# Changing an antibody Fv against a Clostridiaceae helix-turn-helix protein

The target was a helix-turn-helix type 11 domain-containing protein from a Clostridiaceae bacterium.

Target sequence: MNLSSMKYKIITTFKGTPTQKLLYGYMLDLDMEEVTLSFNKISRDLKLSRRAVIDNINKLCKLGIIRKIPRTGEDGGSLANKYKLM

Starting Fv, numbered sequentially along each chain: VH: EVQLLESGGGVVQPGGSLRLSCAASGFTSILDVENWVRQAPGRGLEWVSAIIQVIGETYYADSVKGRFTISRDNSKNTLYLQMNSLRAEDTAVYYCAKRRLFAIRRRPRRKQMYWGQGTLVTVSS VL: DIVMTQSPLSLPVTPGEPASISCRSSQSLVSRSGLNFLDWYLQKPGQSPQLLIYLASKRDSGVPDRFSGSGSGTDFTLKISRVEAEDVGVYYCMQFIQLPLTFGQGTRLEIK

A model of the two together, with the target as the first chain:
Amino acid sequence: MNLSSMKYKIITTFKGTPTQKLLYGYMLDLDMEEVTLSFNKISRDLKLSRRAVIDNINKLCKLGIIRKIPRTGEDGGSLANKYKLM
Amino acid sequence: EVQLLESGGGVVQPGGSLRLSCAASGFTSILDVENWVRQAPGRGLEWVSAIIQVIGETYYADSVKGRFTISRDNSKNTLYLQMNSLRAEDTAVYYCAKRRLFAIRRRPRRKQMYWGQGTLVTVSS
Amino acid sequence: DIVMTQSPLSLPVTPGEPASISCRSSQSLVSRSGLNFLDWYLQKPGQSPQLLIYLASKRDSGVPDRFSGSGSGTDFTLKISRVEAEDVGVYYCMQFIQLPLTFGQGTRLEIK
Repeated sequence: MNLSSMKYKIITTFKGTPTQKLLYGYMLDLDMEEVTLSFNKISRDLKLSRRAVIDNINKLCKLGIIRKIPRTGEDGGSLANKYKLM
Repeated sequence: EVQLLESGGGVVQPGGSLRLSCAASGFTSILDVENWVRQAPGRGLEWVSAIIQVIGETYYADSVKGRFTISRDNSKNTLYLQMNSLRAEDTAVYYCAKRRLFAIRRRPRRKQMYWGQGTLVTVSS
Repeated sequence: DIVMTQSPLSLPVTPGEPASISCRSSQSLVSRSGLNFLDWYLQKPGQSPQLLIYLASKRDSGVPDRFSGSGSGTDFTLKISRVEAEDVGVYYCMQFIQLPLTFGQGTRLEIK
């Protein structure tokens, strides 16, 4: 079993749509346990609509693959979303 | 910080069985390779078995294949090694060890490898 | 299986002097992304192993900077710039590019 190609094996093994696999791969390459996501940047980088990015990130959360981290913000709630890779 | 604690070692006759446990505390990742590694008295380290939780696959050294079974209980965050048909050459300290699969480009927040303290298995008549 | 070969197997050193340990693999440990899937571990007397160097050259958290790793492909070296008494133990290299994981035979470092 070759461990150096495990990112590819994980992406091909998990049950999700091609878009969900692409988004998960994108997040794995960010090289952080917790990530702040810019939906506009992801939309540009992956050539997906912003709605498609949001909808599929939410589906990854439902699958338990990533988890949204609650932001303790003041009344200005425009902070970028944080997620944890599970 | 992740801490690993093995238990279940002891003295057993050849042909006997033991089940080792490795309880993990702290954050653990489905992206780790979870291993059993053993060390016979006065000898070096020998890999025994691994489970890769994210792909659901298990792997065994040829010397233990068909006799040992690795598994885990996700609700207890505990890794197991069921050892059957034990032989004298299985006598060793058994460690659980968790190695992170992916390289981290930046300064990592976690260690790349965790080891438990080990549990001694003695197979003698 | 990838065979890992260490030399020397016994390494007596005088405190304050440098030490060097060689590890060779029977196959390349370089991934397609250019990373070397090799670790160095220290097992102090009576303890479990602890990670020193990961990916051939990166120090794990809390490891003193007198430890350094180098090498690529099939040839790797662990160096200790000035040996201290607490460095006594058995040093292992390990490849993790594939399963089964395999270790070198170990290098016993002792104070003269």

All structures and binding changes described here were computed, not measured.

## 1. VH Leu31 and VL Phe37

The first mutant had threonine in place of VH Leu31 (CDR-H1), which grazed target Ile10, Tyr24 and Leu28, and tryptophan in place of VL Phe37 (CDR-L1), which lay against target Ser4. Predicted affinity rose, and this became the parent sequence. Thr31 packed on target Ile10 and hydrogen-bonded to the target Met86 backbone, while the larger Trp37 ring also reached target Leu3. Either change could have helped.

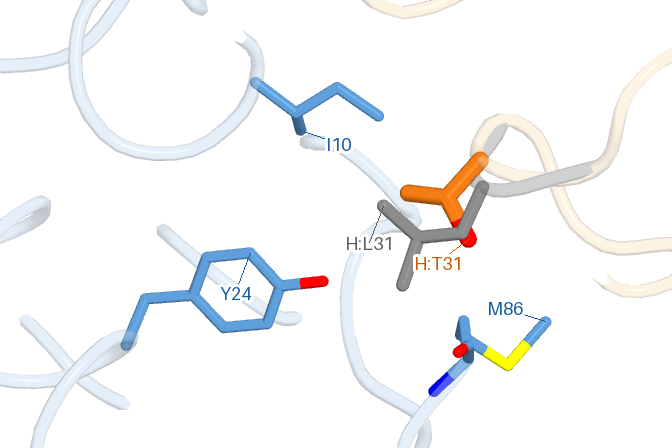
Threonine in place of VH Leu31 near target Ile10, Tyr24 and Met86, with the old side chain gray, the new one orange and target residues blue. Each close-up shows one of several predicted models, with close polar atoms joined by dashes; the description keeps to bonds found in a majority of the models.

## 2. VH Ile55, VH Arg110 and VL Ser31

Tyrosine went in place of VH Ile55 (CDR-H2), threonine in place of VH Arg110 (CDR-H3) and asparagine in place of VL Ser31 (CDR-L1). Ile55 had packed on target Lys9 and Ile10; the others brushed target Glu33 and Ser4, respectively. The mutant was a far poorer predicted binder and was discarded. It could not be placed reliably on the target, perhaps because tyrosine was too bulky against the helix.

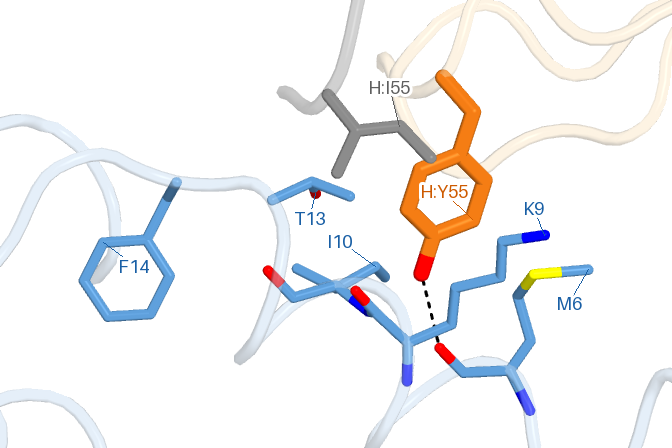
Tyrosine in place of VH Ile55 near target Met6, Lys9, Ile10, Thr13 and Phe14.

## 3. VH Ser29, Ile30 and Leu101

This mutant carried glycine in place of VH Ser29, serine in place of VH Ile30 and proline in place of VH Leu101. The old residues touched target Met86, Gly64, and Leu3 and Met6, respectively. Predicted binding hardly moved, so the parent sequence stayed. Gly29 and Ser30 made only glancing contact, while Pro101 still met target Met6, suggesting that the lost packing mattered little.

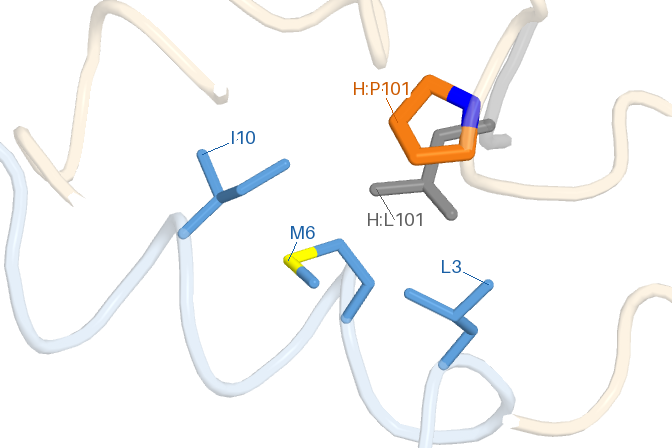
Proline in place of VH Leu101 near target Leu3, Met6 and Ile10.

## 4. VH Ile104, VH Pro108 and VL Phe96

Histidine in place of VH Ile104 came with lysine in place of VH Pro108 and leucine in place of VL Phe96. Ile104 had rested on target Asp31 and Met32, Pro108 had skimmed target Glu33, and Phe96 had covered target Leu3. Predicted affinity fell, and none was kept. His104 only grazed target Asp29, Lys108 found no lasting partner, and Leu96 scarcely reached target Leu3. Thinner packing was a plausible cause.

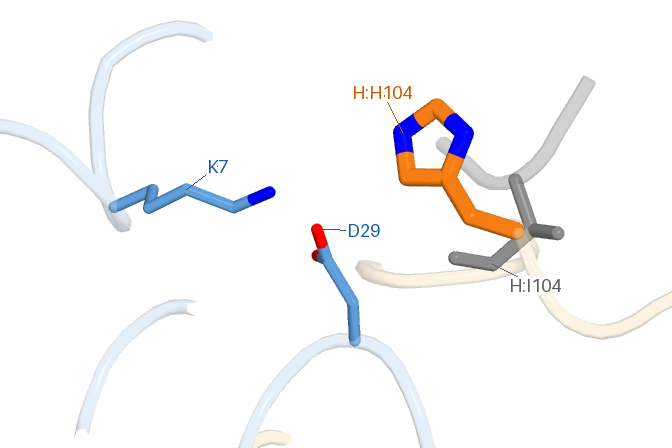
Histidine in place of VH Ile104 near target Lys7 and Asp29.

## 5. VL Leu99

Alanine was tried in place of VL Leu99 (CDR-L3), which packed on target Met1 and Leu3 and made a backbone hydrogen bond with Met1. The change was predicted to weaken binding and was dropped. The bond survived but the packing vanished, and VH Leu101 and VL Trp37 also lost target Leu3. A methyl group seemed too small to support this hydrophobic cluster.

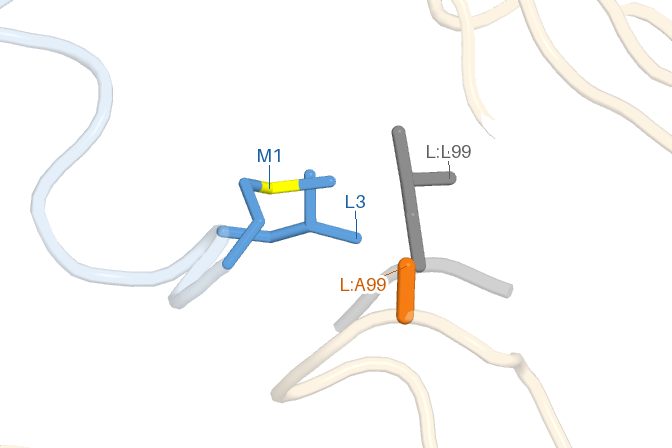
Alanine in place of VL Leu99 beside target Met1 and Leu3.

## 6. VH Arg107, VH Arg109 and VL Leu99

Here asparagine stood in place of VH Arg107, glycine in place of VH Arg109 and isoleucine in place of VL Leu99. Arg107 had brushed target Met32 and Glu33, Arg109 had bonded to Glu33 and formed a salt bridge with Glu34, and Leu99 had held Met1 and Leu3. Predicted affinity stayed level, leaving the parent sequence unchanged. Ile99 preserved leucine's contacts, but Gly109 lost arginine's. The salt bridge may have been dispensable, or offset by new backbone bonds from VH Ile30 and Ile104.

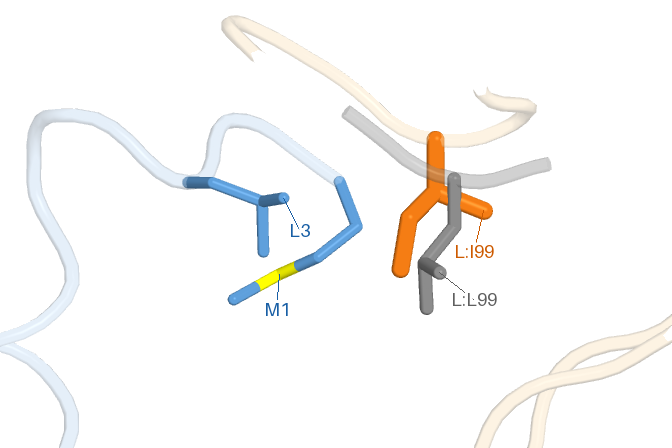
Isoleucine in place of VL Leu99 beside target Met1 and Leu3.

## 7. VL Trp37

Tyrosine was put in place of VL Trp37, which spanned target Leu3 and Ser4. The mutant was about as good a predicted binder, and tryptophan stayed. Tyr37 touched only Ser4, so the larger ring's extra reach apparently added little.

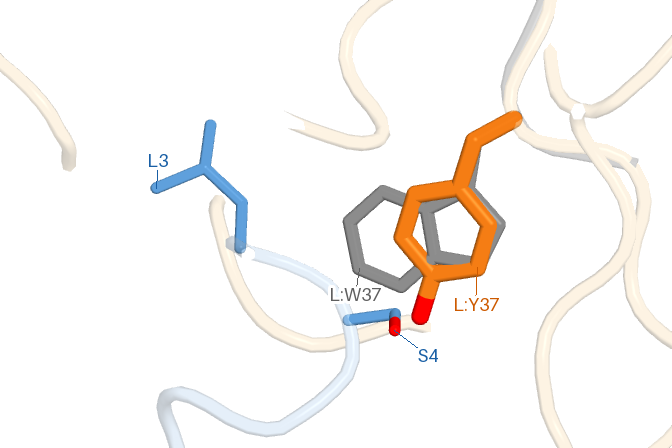
Tyrosine in place of VL Trp37 beside target Leu3 and Ser4.

## 8. VH Phe27 and VL Leu99

This mutant had asparagine in place of VH Phe27, which lay on target Arg67, Lys84 and Met86, and glutamate in place of VL Leu99, the partner of target Met1 and Leu3. The pair was predicted to weaken binding and was rejected. Asn27 touched target Glu33 and hydrogen-bonded to Lys84; Glu99 gained a bond to the target Met1 backbone but lost Leu3. The new polar bonds probably did not repay the lost hydrophobic packing.

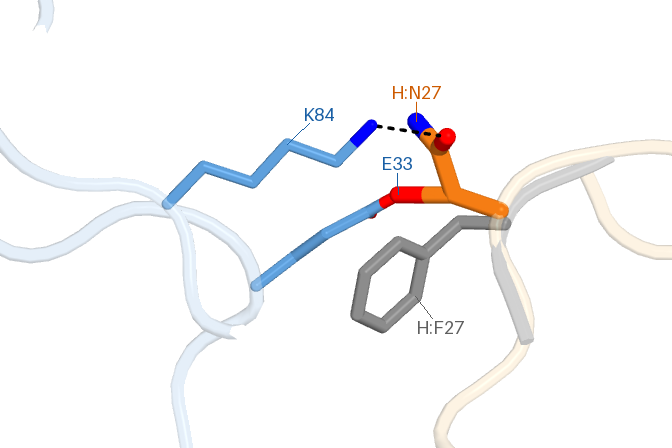
Asparagine in place of VH Phe27 near target Glu33 and Lys84.

## 9. VH Ser29 and Arg105

Threonine went in place of VH Ser29, which touched target Met86, and lysine in place of VH Arg105, which touched target Asp31. Predicted binding was essentially unchanged, and neither was adopted. Both kept their partners, as might be expected of conservative changes, and Lys105 added a hydrogen bond through its backbone.

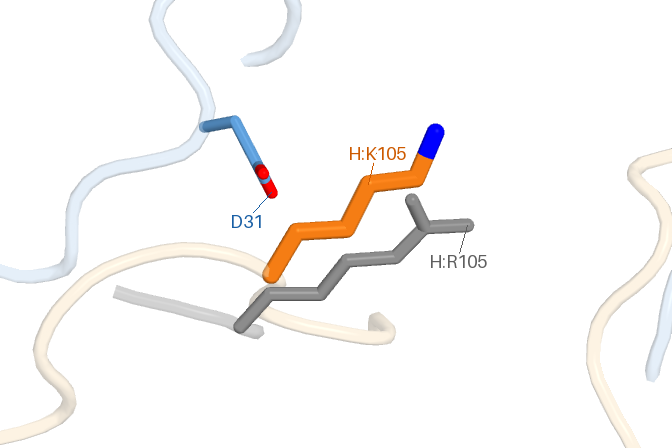
Lysine in place of VH Arg105 beside target Asp31.

## 10. VL Leu99

Asparagine was tested in place of VL Leu99, the side chain against target Met1 and Leu3. Predicted affinity fell, so leucine remained. No reliable arrangement of the complex emerged, but a polar amide would presumably suit those nonpolar neighbours poorly.

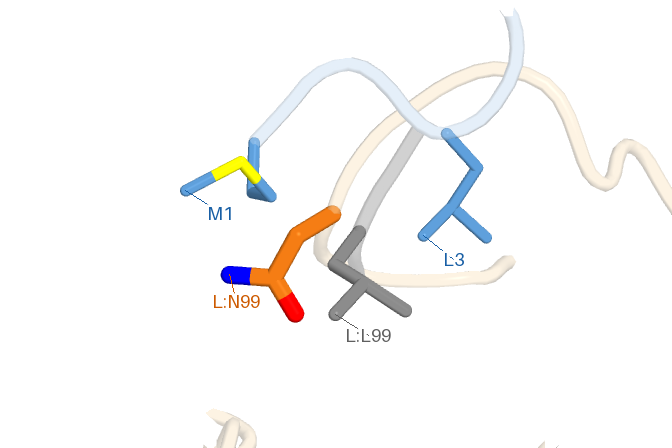
Asparagine in place of VL Leu99, overlaid on the parent complex near target Met1 and Leu3.

## 11. VL Leu99

Next came methionine in place of VL Leu99, again facing target Met1 and Leu3. This mutant was a poorer predicted binder and was set aside. Met99 kept leucine's contacts, although VH Leu101 lost target Leu3. The contacts explained little; a branched side chain may have fitted better than a flexible, linear one.

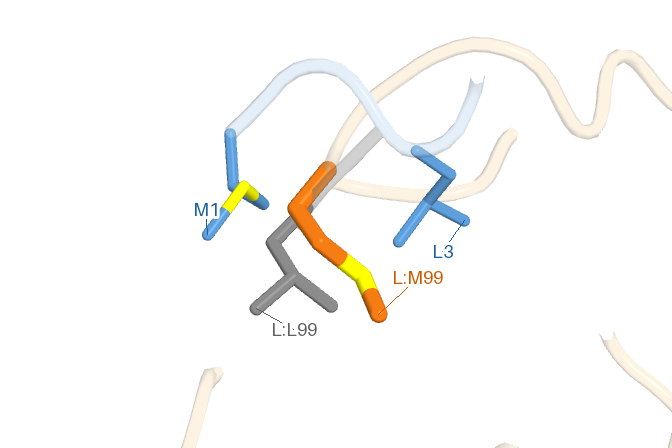
Methionine in place of VL Leu99 beside target Met1 and Leu3.

## 12. VH Val33

Leucine was placed in CDR-H1 in place of VH Val33, which had no consistent target contact in the parent sequence. The change was predicted to strengthen binding and was carried forward. Leu33 reached target Leu3, probably because its extra carbon bridged a gap. Elsewhere, VH Ile30 made a backbone bond with target Met86, and VH Ala103 engaged target Asp31 and Met32.

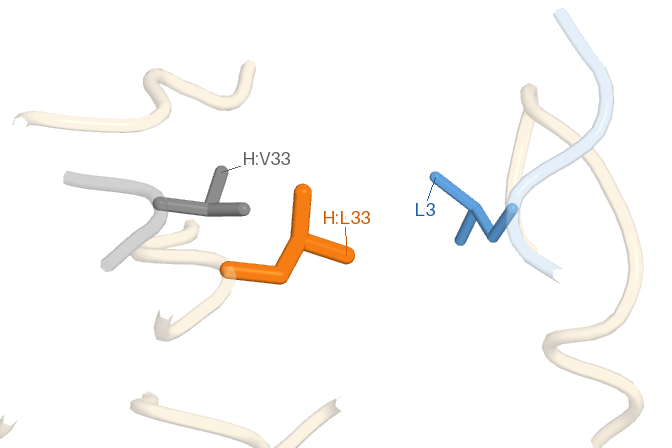
Leucine in place of VH Val33 beside target Leu3.

## 13. VL Ser31

Asparagine in place of VL Ser31, which grazed target Ser4, was now tried alone. Predicted affinity held steady, and serine was retained. Asn31 packed on target Ser4 without evident benefit. This tolerance pointed to the VH changes as the likelier problem in mutant 2.

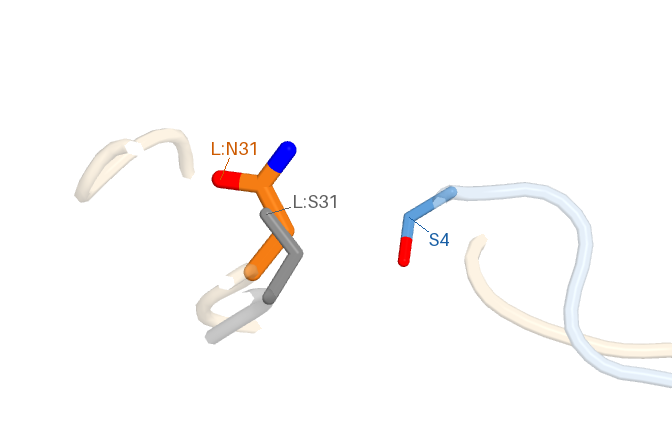
Asparagine in place of VL Ser31 beside target Ser4.

## 14. VH Ile30, VH Ala103 and VL Leu99

This mutant combined arginine in place of VH Ile30, glycine in place of VH Ala103 and isoleucine in place of VL Leu99. The old residues had contacted target Ile65 and Met86, Asp31 and Met32, and Met1 and Leu3, respectively. It was a better predicted binder and became the parent sequence. All three kept their backbone bonds, though Arg30 lost target Ile65 and Gly103 lost target Met32. VH Phe27 newly touched target Glu33, and VH Ile55 target Met6. The loops may have settled more snugly, but no single change could be credited.

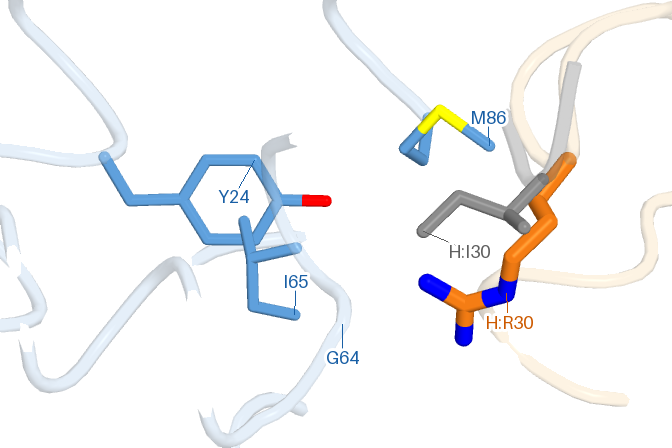
Arginine in place of VH Ile30 near target Tyr24, Gly64, Ile65 and Met86.

## 15. VH Arg107 and VL Ser31

Asparagine went in place of VH Arg107, which now had no regular partner, and aspartate in place of VL Ser31, which brushed target Ser4. Predicted affinity fell sharply, and both were dropped. Asn107 stayed unengaged and VL Asp31 packed on target Ser4, so the contacts did not explain the loss. Since asparagine had been tolerated at both positions, the negative charge was the likelier cause.

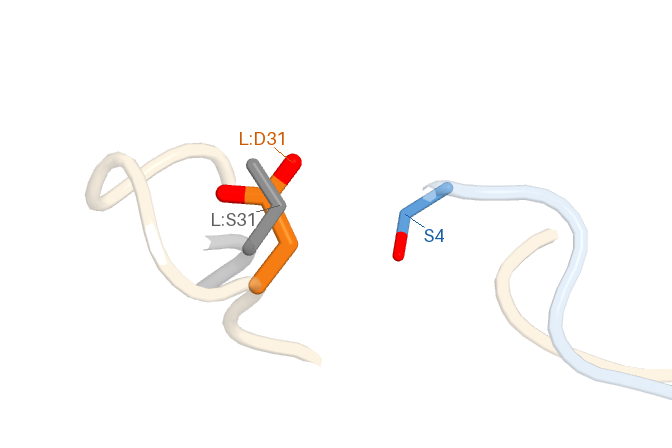
Aspartate in place of VL Ser31 beside target Ser4.

## 16. VH Phe27, VH Gly103 and VL Phe96

Tyrosine in place of VH Phe27 accompanied aspartate in place of VH Gly103 and glycine in place of VL Phe96. Phe27 had packed on target Glu33, Lys84 and Met86, Gly103 had bonded to target Asp31, and Phe96 had skimmed target Leu3. Together they were predicted to weaken binding greatly, and the parent sequence stood. The Fv shifted: Tyr27 kept only target Glu33, and VH Ile55 and Phe102 lost target Met6. Asp103 lost the backbone bond and sat near target Asp29 and Asp31, where like charges may have repelled it.

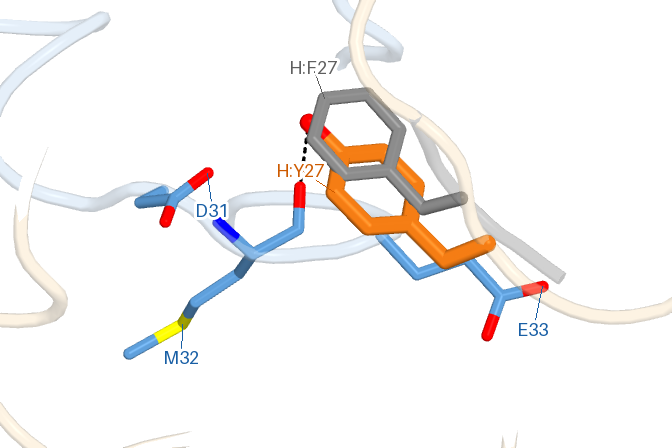
Tyrosine in place of VH Phe27 near target Asp31, Met32 and Glu33.

## The best design and what the target favored

Mutant 14 was the best design, a far better predicted binder than the starting Fv, with a confidently modelled interface. It carried VH Arg30, Thr31, Leu33 and Gly103, and VL Trp37 and Ile99.

Its sequence: VH: EVQLLESGGGVVQPGGSLRLSCAASGFTSRTDLENWVRQAPGRGLEWVSAIIQVIGETYYADSVKGRFTISRDNSKNTLYLQMNSLRAEDTAVYYCAKRRLFGIRRRPRRKQMYWGQGTLVTVSS VL: DIVMTQSPLSLPVTPGEPASISCRSSQSLVSRSGLNWLDWYLQKPGQSPQLLIYLASKRDSGVPDRFSGSGSGTDFTLKISRVEAEDVGVYYCMQFIQIPLTFGQGTRLEIK

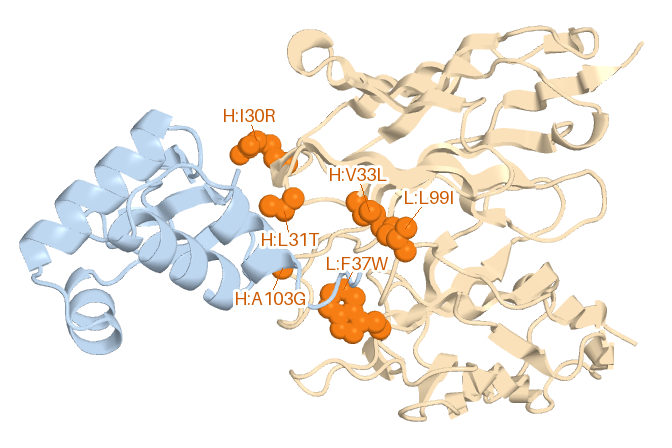
The final complex, with the target pale blue, the Fv pale orange and side chains that differ from the start as orange spheres.

The predictions favored hydrophobic cover for target Met1 and Leu3: leucine or isoleucine at VL 99, and leucine over valine at VH 33, although that leucine's contact did not persist in the final model. Tryptophan or tyrosine served at VL 37. Target Met6 and Ile10 were covered by nonpolar VH residues, notably Ile55 and Phe102, while VH Glu57 paired with target Lys9.

At the target's other end, Lys84 and Met86 lay against VH Phe27, with VH 30 bonding backbone to backbone with Met86. The acidic loop at target Asp31 and Glu33 took backbone bonds from VH 103 to 105 and salt bridges from VH Arg100, Arg105 and Arg110.

The predictions argued against small, polar or unbranched side chains at VL 99. Less certainly, because these changes came in groups, they disfavored aspartate at VL 31 or VH 103, tyrosine at VH 55, and replacing VH Phe27 or VL Phe96.